Side-chain requirements of a nanobody against a stress-response A/B barrel protein

The surface covered by the nanobody centred on a helix, a strand and their connecting loop in a stress-response A/B barrel domain-containing protein from Actinomycetota. All structures and binding outcomes described here came from computation, and none was measured.

Target sequence: MTLPMMRPMIRHHVITTLNDDAKHMGPAIQDALLEWVAGVPECLSFEIGLDLDLADNTGDLAIVAQFDSVEDYRVYATDERHLEIISTMIAPNASSIARSQINL

Starting nanobody: EVQLVESGGGVVQPGGSLRLSCAASGFTISDDDMYWYRQAAGIERELIARIKSDGSTDYVDSVKGRFTISRDNSENTMYLQMNSLRAEDTGLYYCAKTERVRPGIMRGIWGQGTLVTVSS

Predicted structure:
């Protein structure tokens, strides 16, 4: 029996817009999420960047994360440290958080 | 490139022992935190043990006292010594880590898994 190889099946996108007085929080949020996700091998791919301000109507932070299953996404999404970063650093400073998740 | 290859799985009776190996290439295992996971049929993978770059270890309660994670830096290999095996330990065992590819980009790196069957 051939053992299955891990490959991305789900792509999760997040665009966060920060409050005008909180734009400076972007790098700290980026660093906290990268430090946290370093302990989450279930997240097969995690990319985060600060907006480049090259077009109108852009957010401030963009995340793309990929998983081989809904179950691995759930581990990522419900992780205690992840939720702590959201509640203490992101939600208080964000005017919007947009999410979209697709099958690959 | 970074690769992990597990070996050492097999069939064992309850109460028996196995030692799993995770051969690493493309990085030095003492530089990173590394993990063992297992997956029983029909359920999600669970983290069971971690060895940090500083050598400290952590275990989930269900394996604490029975399993030991270690590494041999000269062989660039991590191990999982499994003693007092039980039927519920049956599953596919993976080693894993994350890799920082460049600023802002992380990847989860997994081996192919090695199968452990504990049967009476």
């Amino acid at each position: 029996m051939t053992l299955p190889m891990m490959r991305p099946m789900i792509r999760h996108h997040v665009i966060t817009t920060l409050n005008d007085d909180a734009k400076h929080m972007g790098p700290a949020i980026q660093d906290a999420l990268l430090e946290w996700v370093a302990g989450v091998p279930e997240c097969l791919s995690f990319e985060i960047g600060l907006d480049l301000d090259l077009a109108d109507n852009t957010g401030d932070l963009a995340i793309v994360a990929q998983f081989d299953s809904v179950e691995d996404y759930r581990v990522y999404a419900t992780d205690e440290r992840h939720l702590e970063i959201i509640s203490t650093m992101i939600a208080p400073n964000a005017s919007s958080i947009a999410r979209s998740q697709i099958n690959l | 490139e970074v690769q992990l290859v597990e070996s050492g799985g097999g069939v064992v009776q309850p109460g028996g022992s196995l030692r799993l190996s995770c051969a690493a290439s493309g990085f030095t295992i003492s530089d990173d935190d590394m993990y063992w996971y297992r997956q029983a049929a029909g359920i999600e993978r669970e983290l069971i043990a971690r060895i940090k770059s500083d050598g400290s270890t952590d275990y989930v309660d269900s394996v604490k006292g029975r399993f030991t994670i270690s590494r041999d830096n000269s062989e660039n290999t991590m191990y999982l010594q499994m003693n007092s095996l039980r039927a519920e330990d049956t599953g596919l065992y993976y080693c894993a880590k994350t890799e920082r590819v460049r600023p802002g980009i992380m990847r989860g790196i997994w081996g192919q898994g090695t199968l452990v069957t504990v049967s009476s």

Residues were numbered sequentially along each chain, without an antibody convention. In the starting model, the binder's CDR3 loop lay along the target strand from Leu44 to Ile48 and reached the helix at Val37 and Ala38. Several binder side chains surrounded Pro41 in the target loop, while framework Arg45 formed salt bridges with target Asp68 and Asp72. Each variant carried substitutions in the binder and was built from, and compared with, the best design so far.

(1) T98W/G104Y replaced Thr98, which hydrogen-bonded to the backbone of target Ala38 and touched Ala38 and Pro41, and Gly104, which shared a backbone hydrogen bond with target Ile48. The variant ranked far worse than the start. No reliable binding pose emerged, perhaps because one or both aromatic groups lacked room.

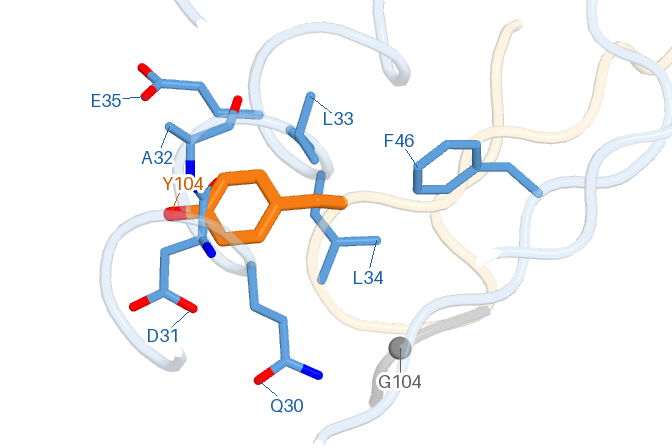
G104Y overlaid on the earlier pose, with the old residue in gray, the new side chain in orange and target Gln30 to Glu35 and Phe46 in blue. Here and below, any dashes link polar atoms that lie close in one sampled model; the description keeps to bonds found in a majority of the models.

(2) E99K reversed the charge of a CDR3 residue that had no stable contact with the target. Predicted affinity increased, and the substitution was carried forward. Lys99 made no stable contact either, so direct interactions did not explain the gain, although a more positive loop may have suited this acidic target at longer range.

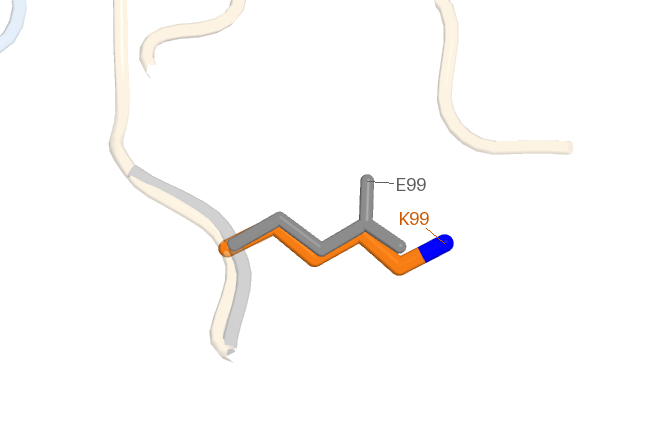
E99K, with no target residue near enough to be drawn.

(3) Y35V/A96V placed valines at Tyr35 in CDR1 and Ala96 in CDR3, both of which rested against target Pro41. Predicted affinity decreased sharply, and the complex could not be modelled with confidence. Removing a ring while adding branched bulk nearby may have spoiled the fit around the proline.

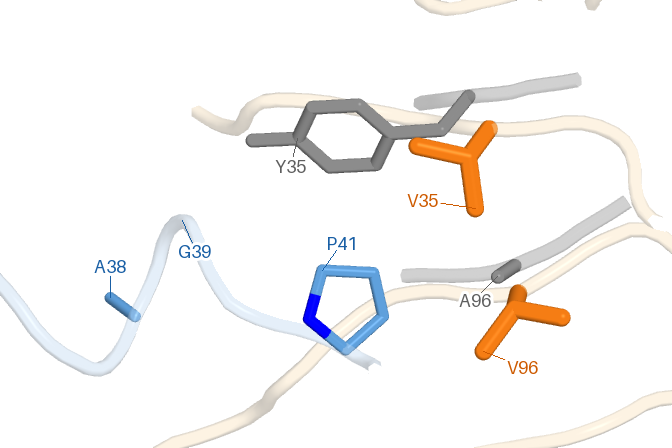
Y35V/A96V beside target Ala38, Gly39 and Pro41.

(4) R107G removed a CDR3 side chain that lay against target Ser45, hydrogen-bonded to it and formed a salt bridge with Glu47. This variant ranked far worse and had no dependable pose. Lost contacts along the strand, together with the flexibility of glycine, were plausible causes.

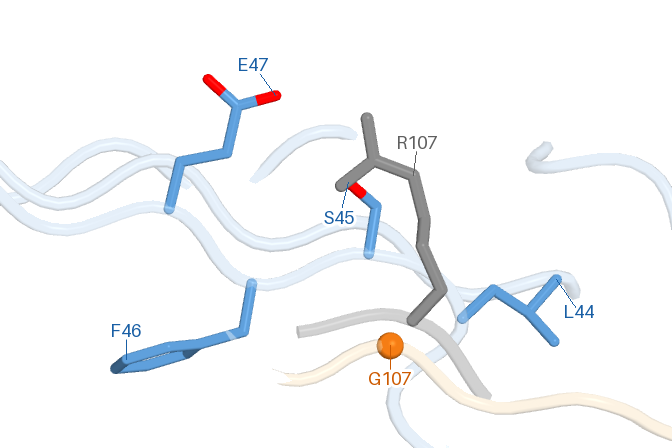
R107G overlaid on the earlier pose, with target Leu44 to Glu47.

(5) In G108R, arginine replaced a CDR3 glycine whose backbone hydrogen-bonded to those of target Cys43 and Leu44. A large decrease in predicted affinity followed, leaving the binder's placement uncertain. The two main chains probably approached too closely to admit a long side chain.

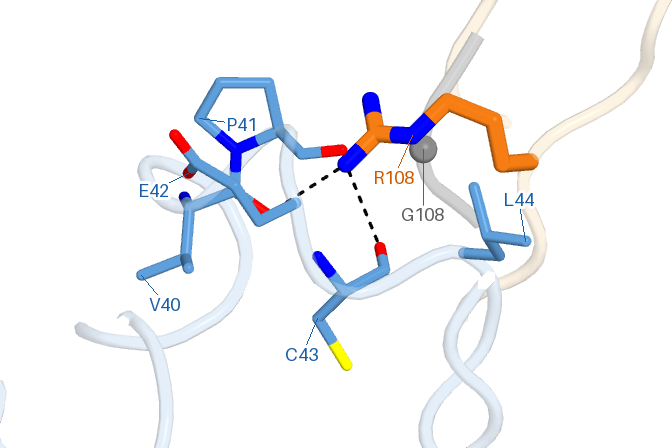
G108R beside target Val40 to Leu44.

(6) M106R altered the CDR3 methionine that covered target Val37 and Ala38 and paired through its backbone with Phe46. The design ranked far worse, with no convincing pose. Methionine is flexible and nonpolar, whereas arginine would presumably have pressed a charge against a hydrophobic patch of the helix.

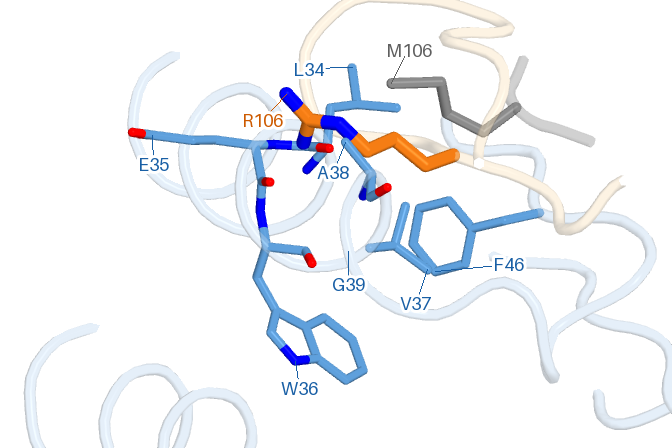
M106R overlaid on the earlier pose, with target Leu34 to Gly39 and Phe46.

(7) Y35Q/R107I changed both the tyrosine on target Pro41 and the arginine that engaged target Ser45 and Glu47. Predicted affinity decreased greatly, and new contacts could not be assigned. Glutamine lacks a flat ring to lay against proline, and isoleucine cannot form side-chain hydrogen bonds, so either could have been responsible.

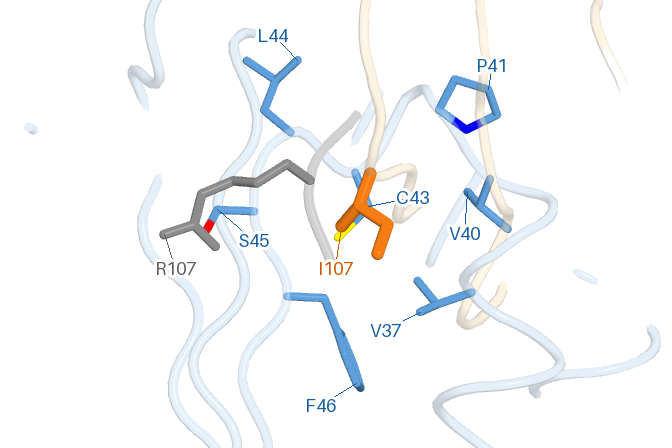
R107I overlaid on the earlier pose, with target residues including Leu44, Ser45 and Phe46.

(8) G108H put histidine in place of the glycine paired with the backbone of target Cys43 and Leu44. It ranked far worse and yielded no trustworthy complex. As histidine is usually uncharged, bulk seemed a likelier problem than charge for both this residue and the earlier arginine.

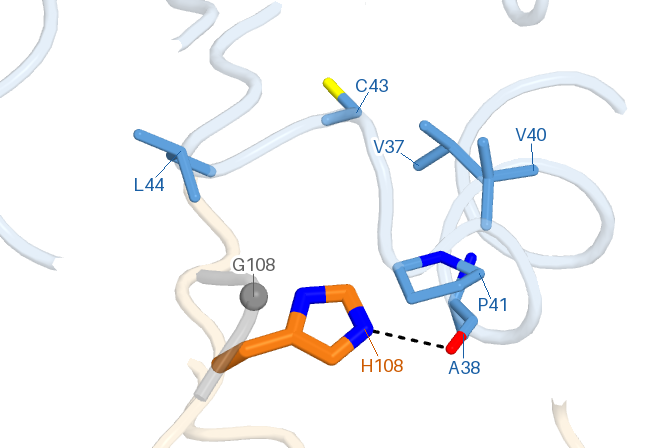
G108H near target Val37, Pro41, Cys43 and Leu44.

(9) T98N exchanged the threonine touching target Ala38 and Pro41 for another small polar residue. Predicted affinity decreased steeply, and the pose was unresolved. Asparagine can also donate a hydrogen bond, which suggested that the exact placement of threonine's hydroxyl and methyl groups mattered.

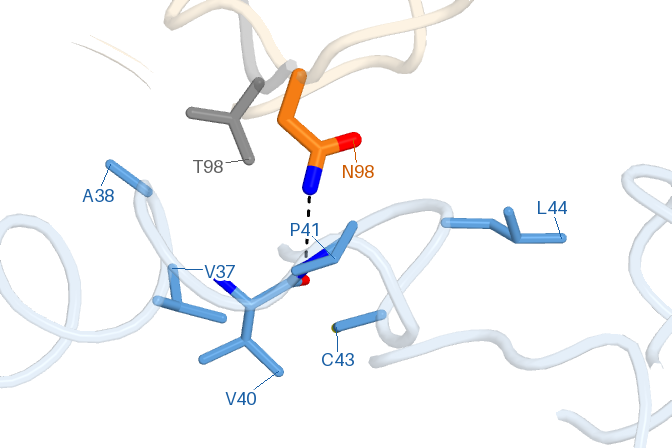
T98N near target Val37, Ala38, Val40 and Pro41.

(10) Y35P introduced proline where the tyrosine had met target Pro41. The resulting design ranked far worse. Pro35 made no persistent contact with the target, consistent with a need for the aromatic surface, although proline may also have strained the binder's backbone.

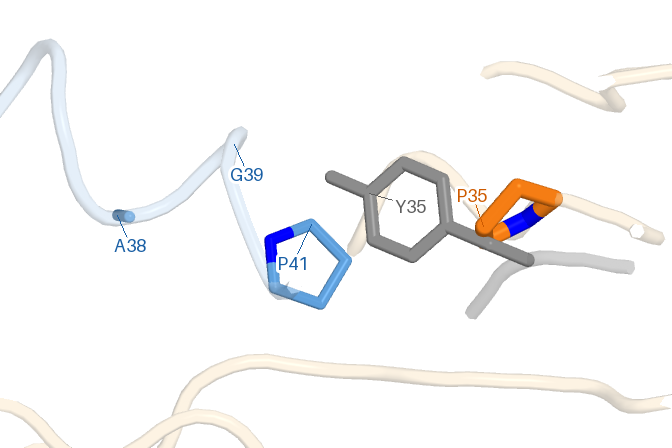
Y35P with target Ala38, Gly39 and Pro41.

(11) With T98F, phenylalanine replaced the threonine that hydrogen-bonded to target Ala38 and adjoined Pro41. The decrease in predicted affinity was large, and no pose was well supported. The ring could not supply that hydrogen bond and was probably too big for the site.

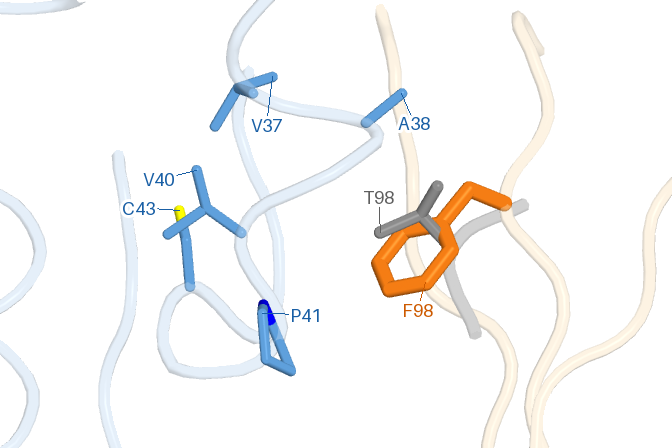
T98F near target Val37, Ala38, Pro41 and Cys43.

(12) R100L/R107K replaced two CDR3 arginines: Arg100, which had no lasting target contact, and Arg107, the partner of target Ser45 and Glu47. The variant ranked better and became the best design so far, with both substitutions retained alongside E99K. Leu100 only grazed target Leu34, while Lys107 kept the packing and hydrogen bond at Ser45 without the salt bridge. That bridge thus appeared dispensable in this setting, but the contacts did not clearly explain the gain, and neither substitution could be credited alone.

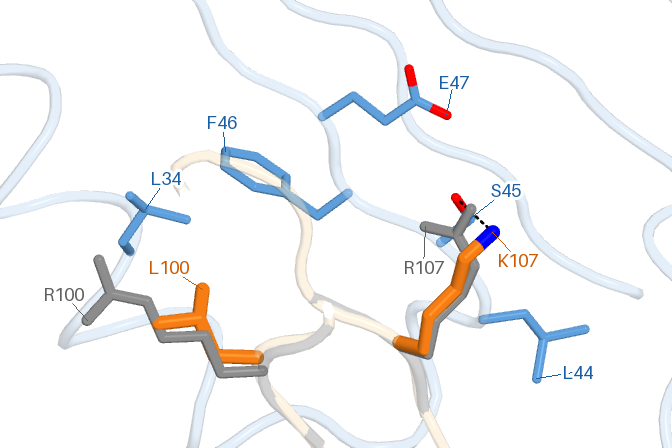
R100L/R107K with target Leu34 and Leu44 to Glu47.

(13) T98Y/K107I changed the threonine at target Ala38 and Pro41 together with the lysine bonded to target Ser45. Predicted affinity decreased markedly, and the binder could not be placed reliably. Tyrosine may have crowded the site, as proposed for phenylalanine, while isoleucine offered Ser45 no polar partner.

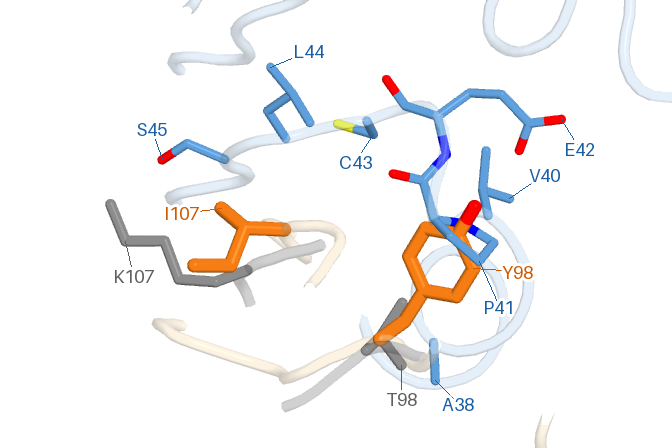
T98Y/K107I overlaid on the earlier pose, with target Ala38 and Val40 to Ser45.

(14) G104M/G108V added side chains to two glycines, the first backbone-bonded to target Ile48 and the second to Cys43 and Leu44. The pair ranked far worse, without a credible pose. Either addition might have pushed CDR3 away from the strand.

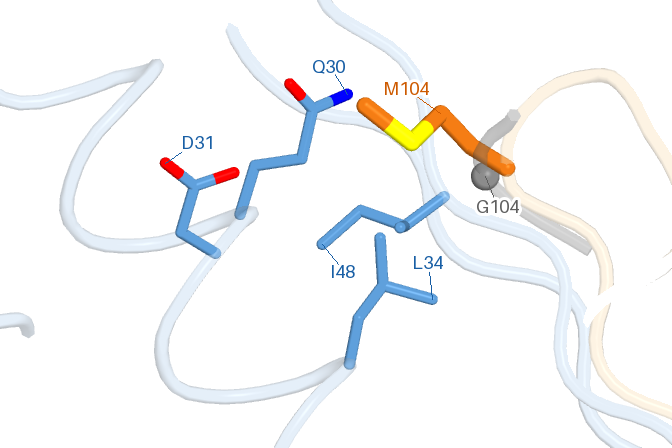
G104M among target Gln30, Asp31, Leu34 and Ile48.

(15) K107Y/G108L altered adjacent residues, the lysine on target Ser45 and the glycine at target Cys43 and Leu44. There was a large decrease in predicted affinity, and the interface remained undefined. Earlier results at binder position 108 made leucine a likely cause, though the effect of tyrosine was not isolated.

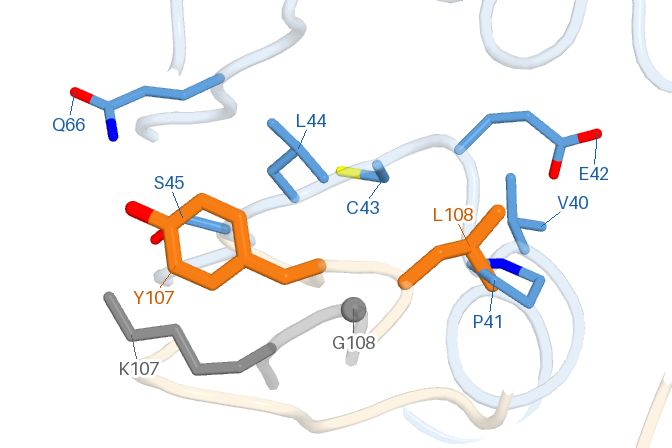
K107Y/G108L overlaid on the earlier pose, with target Val40 to Ser45 and Gln66.

(16) G104K substituted lysine for the glycine that hydrogen-bonded to the main chain of target Ile48. It ranked far worse, and modelling gave no secure pose. Isolating the position showed that it was sensitive in its own right, probably because space was tight or the loop needed a conformation favored by glycine.

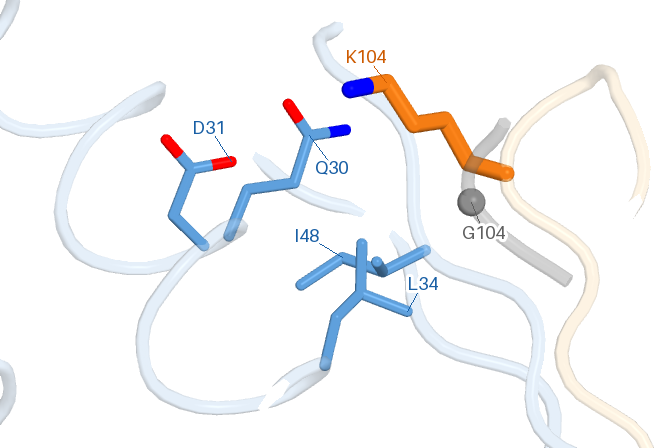
G104K among target Gln30, Asp31, Leu34 and Ile48.

The best design overall was E99K/R100L/R107K, which ranked far better than the start and had a confidently predicted interface.

Final nanobody: EVQLVESGGGVVQPGGSLRLSCAASGFTISDDDMYWYRQAAGIERELIARIKSDGSTDYVDSVKGRFTISRDNSENTMYLQMNSLRAEDTGLYYCAKTKLVRPGIMKGIWGQGTLVTVSS

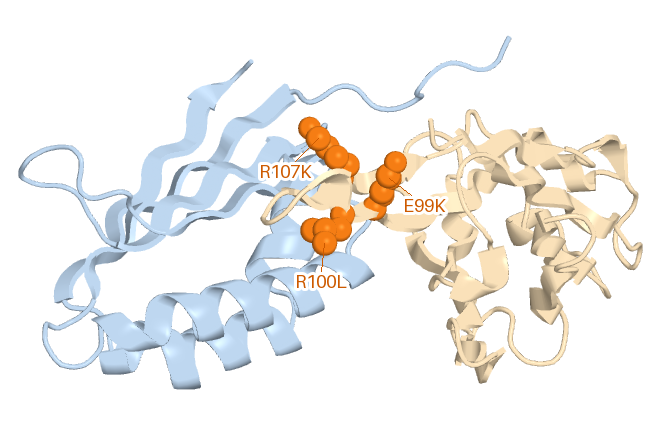
The final complex, with the target in pale blue, the binder in pale orange and the side chains of E99K/R100L/R107K as orange spheres.

Taken together, the predictions favored a CDR3 that paired its backbone with the target's, through binder Gly104, Met106 and Gly108. Both glycines were best kept, with a nonpolar side chain at 106 over target Val37 and Ala38 and a long hydrogen-bond donor, lysine or arginine, at 107 facing target Ser45. Binder Lys99 was also favored, as was Leu100 in combination with Lys107, although positions 99 and 100 made little or no contact.

Around target Pro41, the preferred arrangement comprised the binder's aromatic Tyr35, small Ala96 and compact, hydrogen-bonding Thr98, though Ala96 was never varied alone. Framework Tyr37 and Trp110 completed this cluster and, like Arg45, went untested. The predictions argued against bulk at binder positions 104 and 108, aromatic residues or asparagine at 98, a positive charge at 106, and removal of either the ring at 35 or the side chain at 107.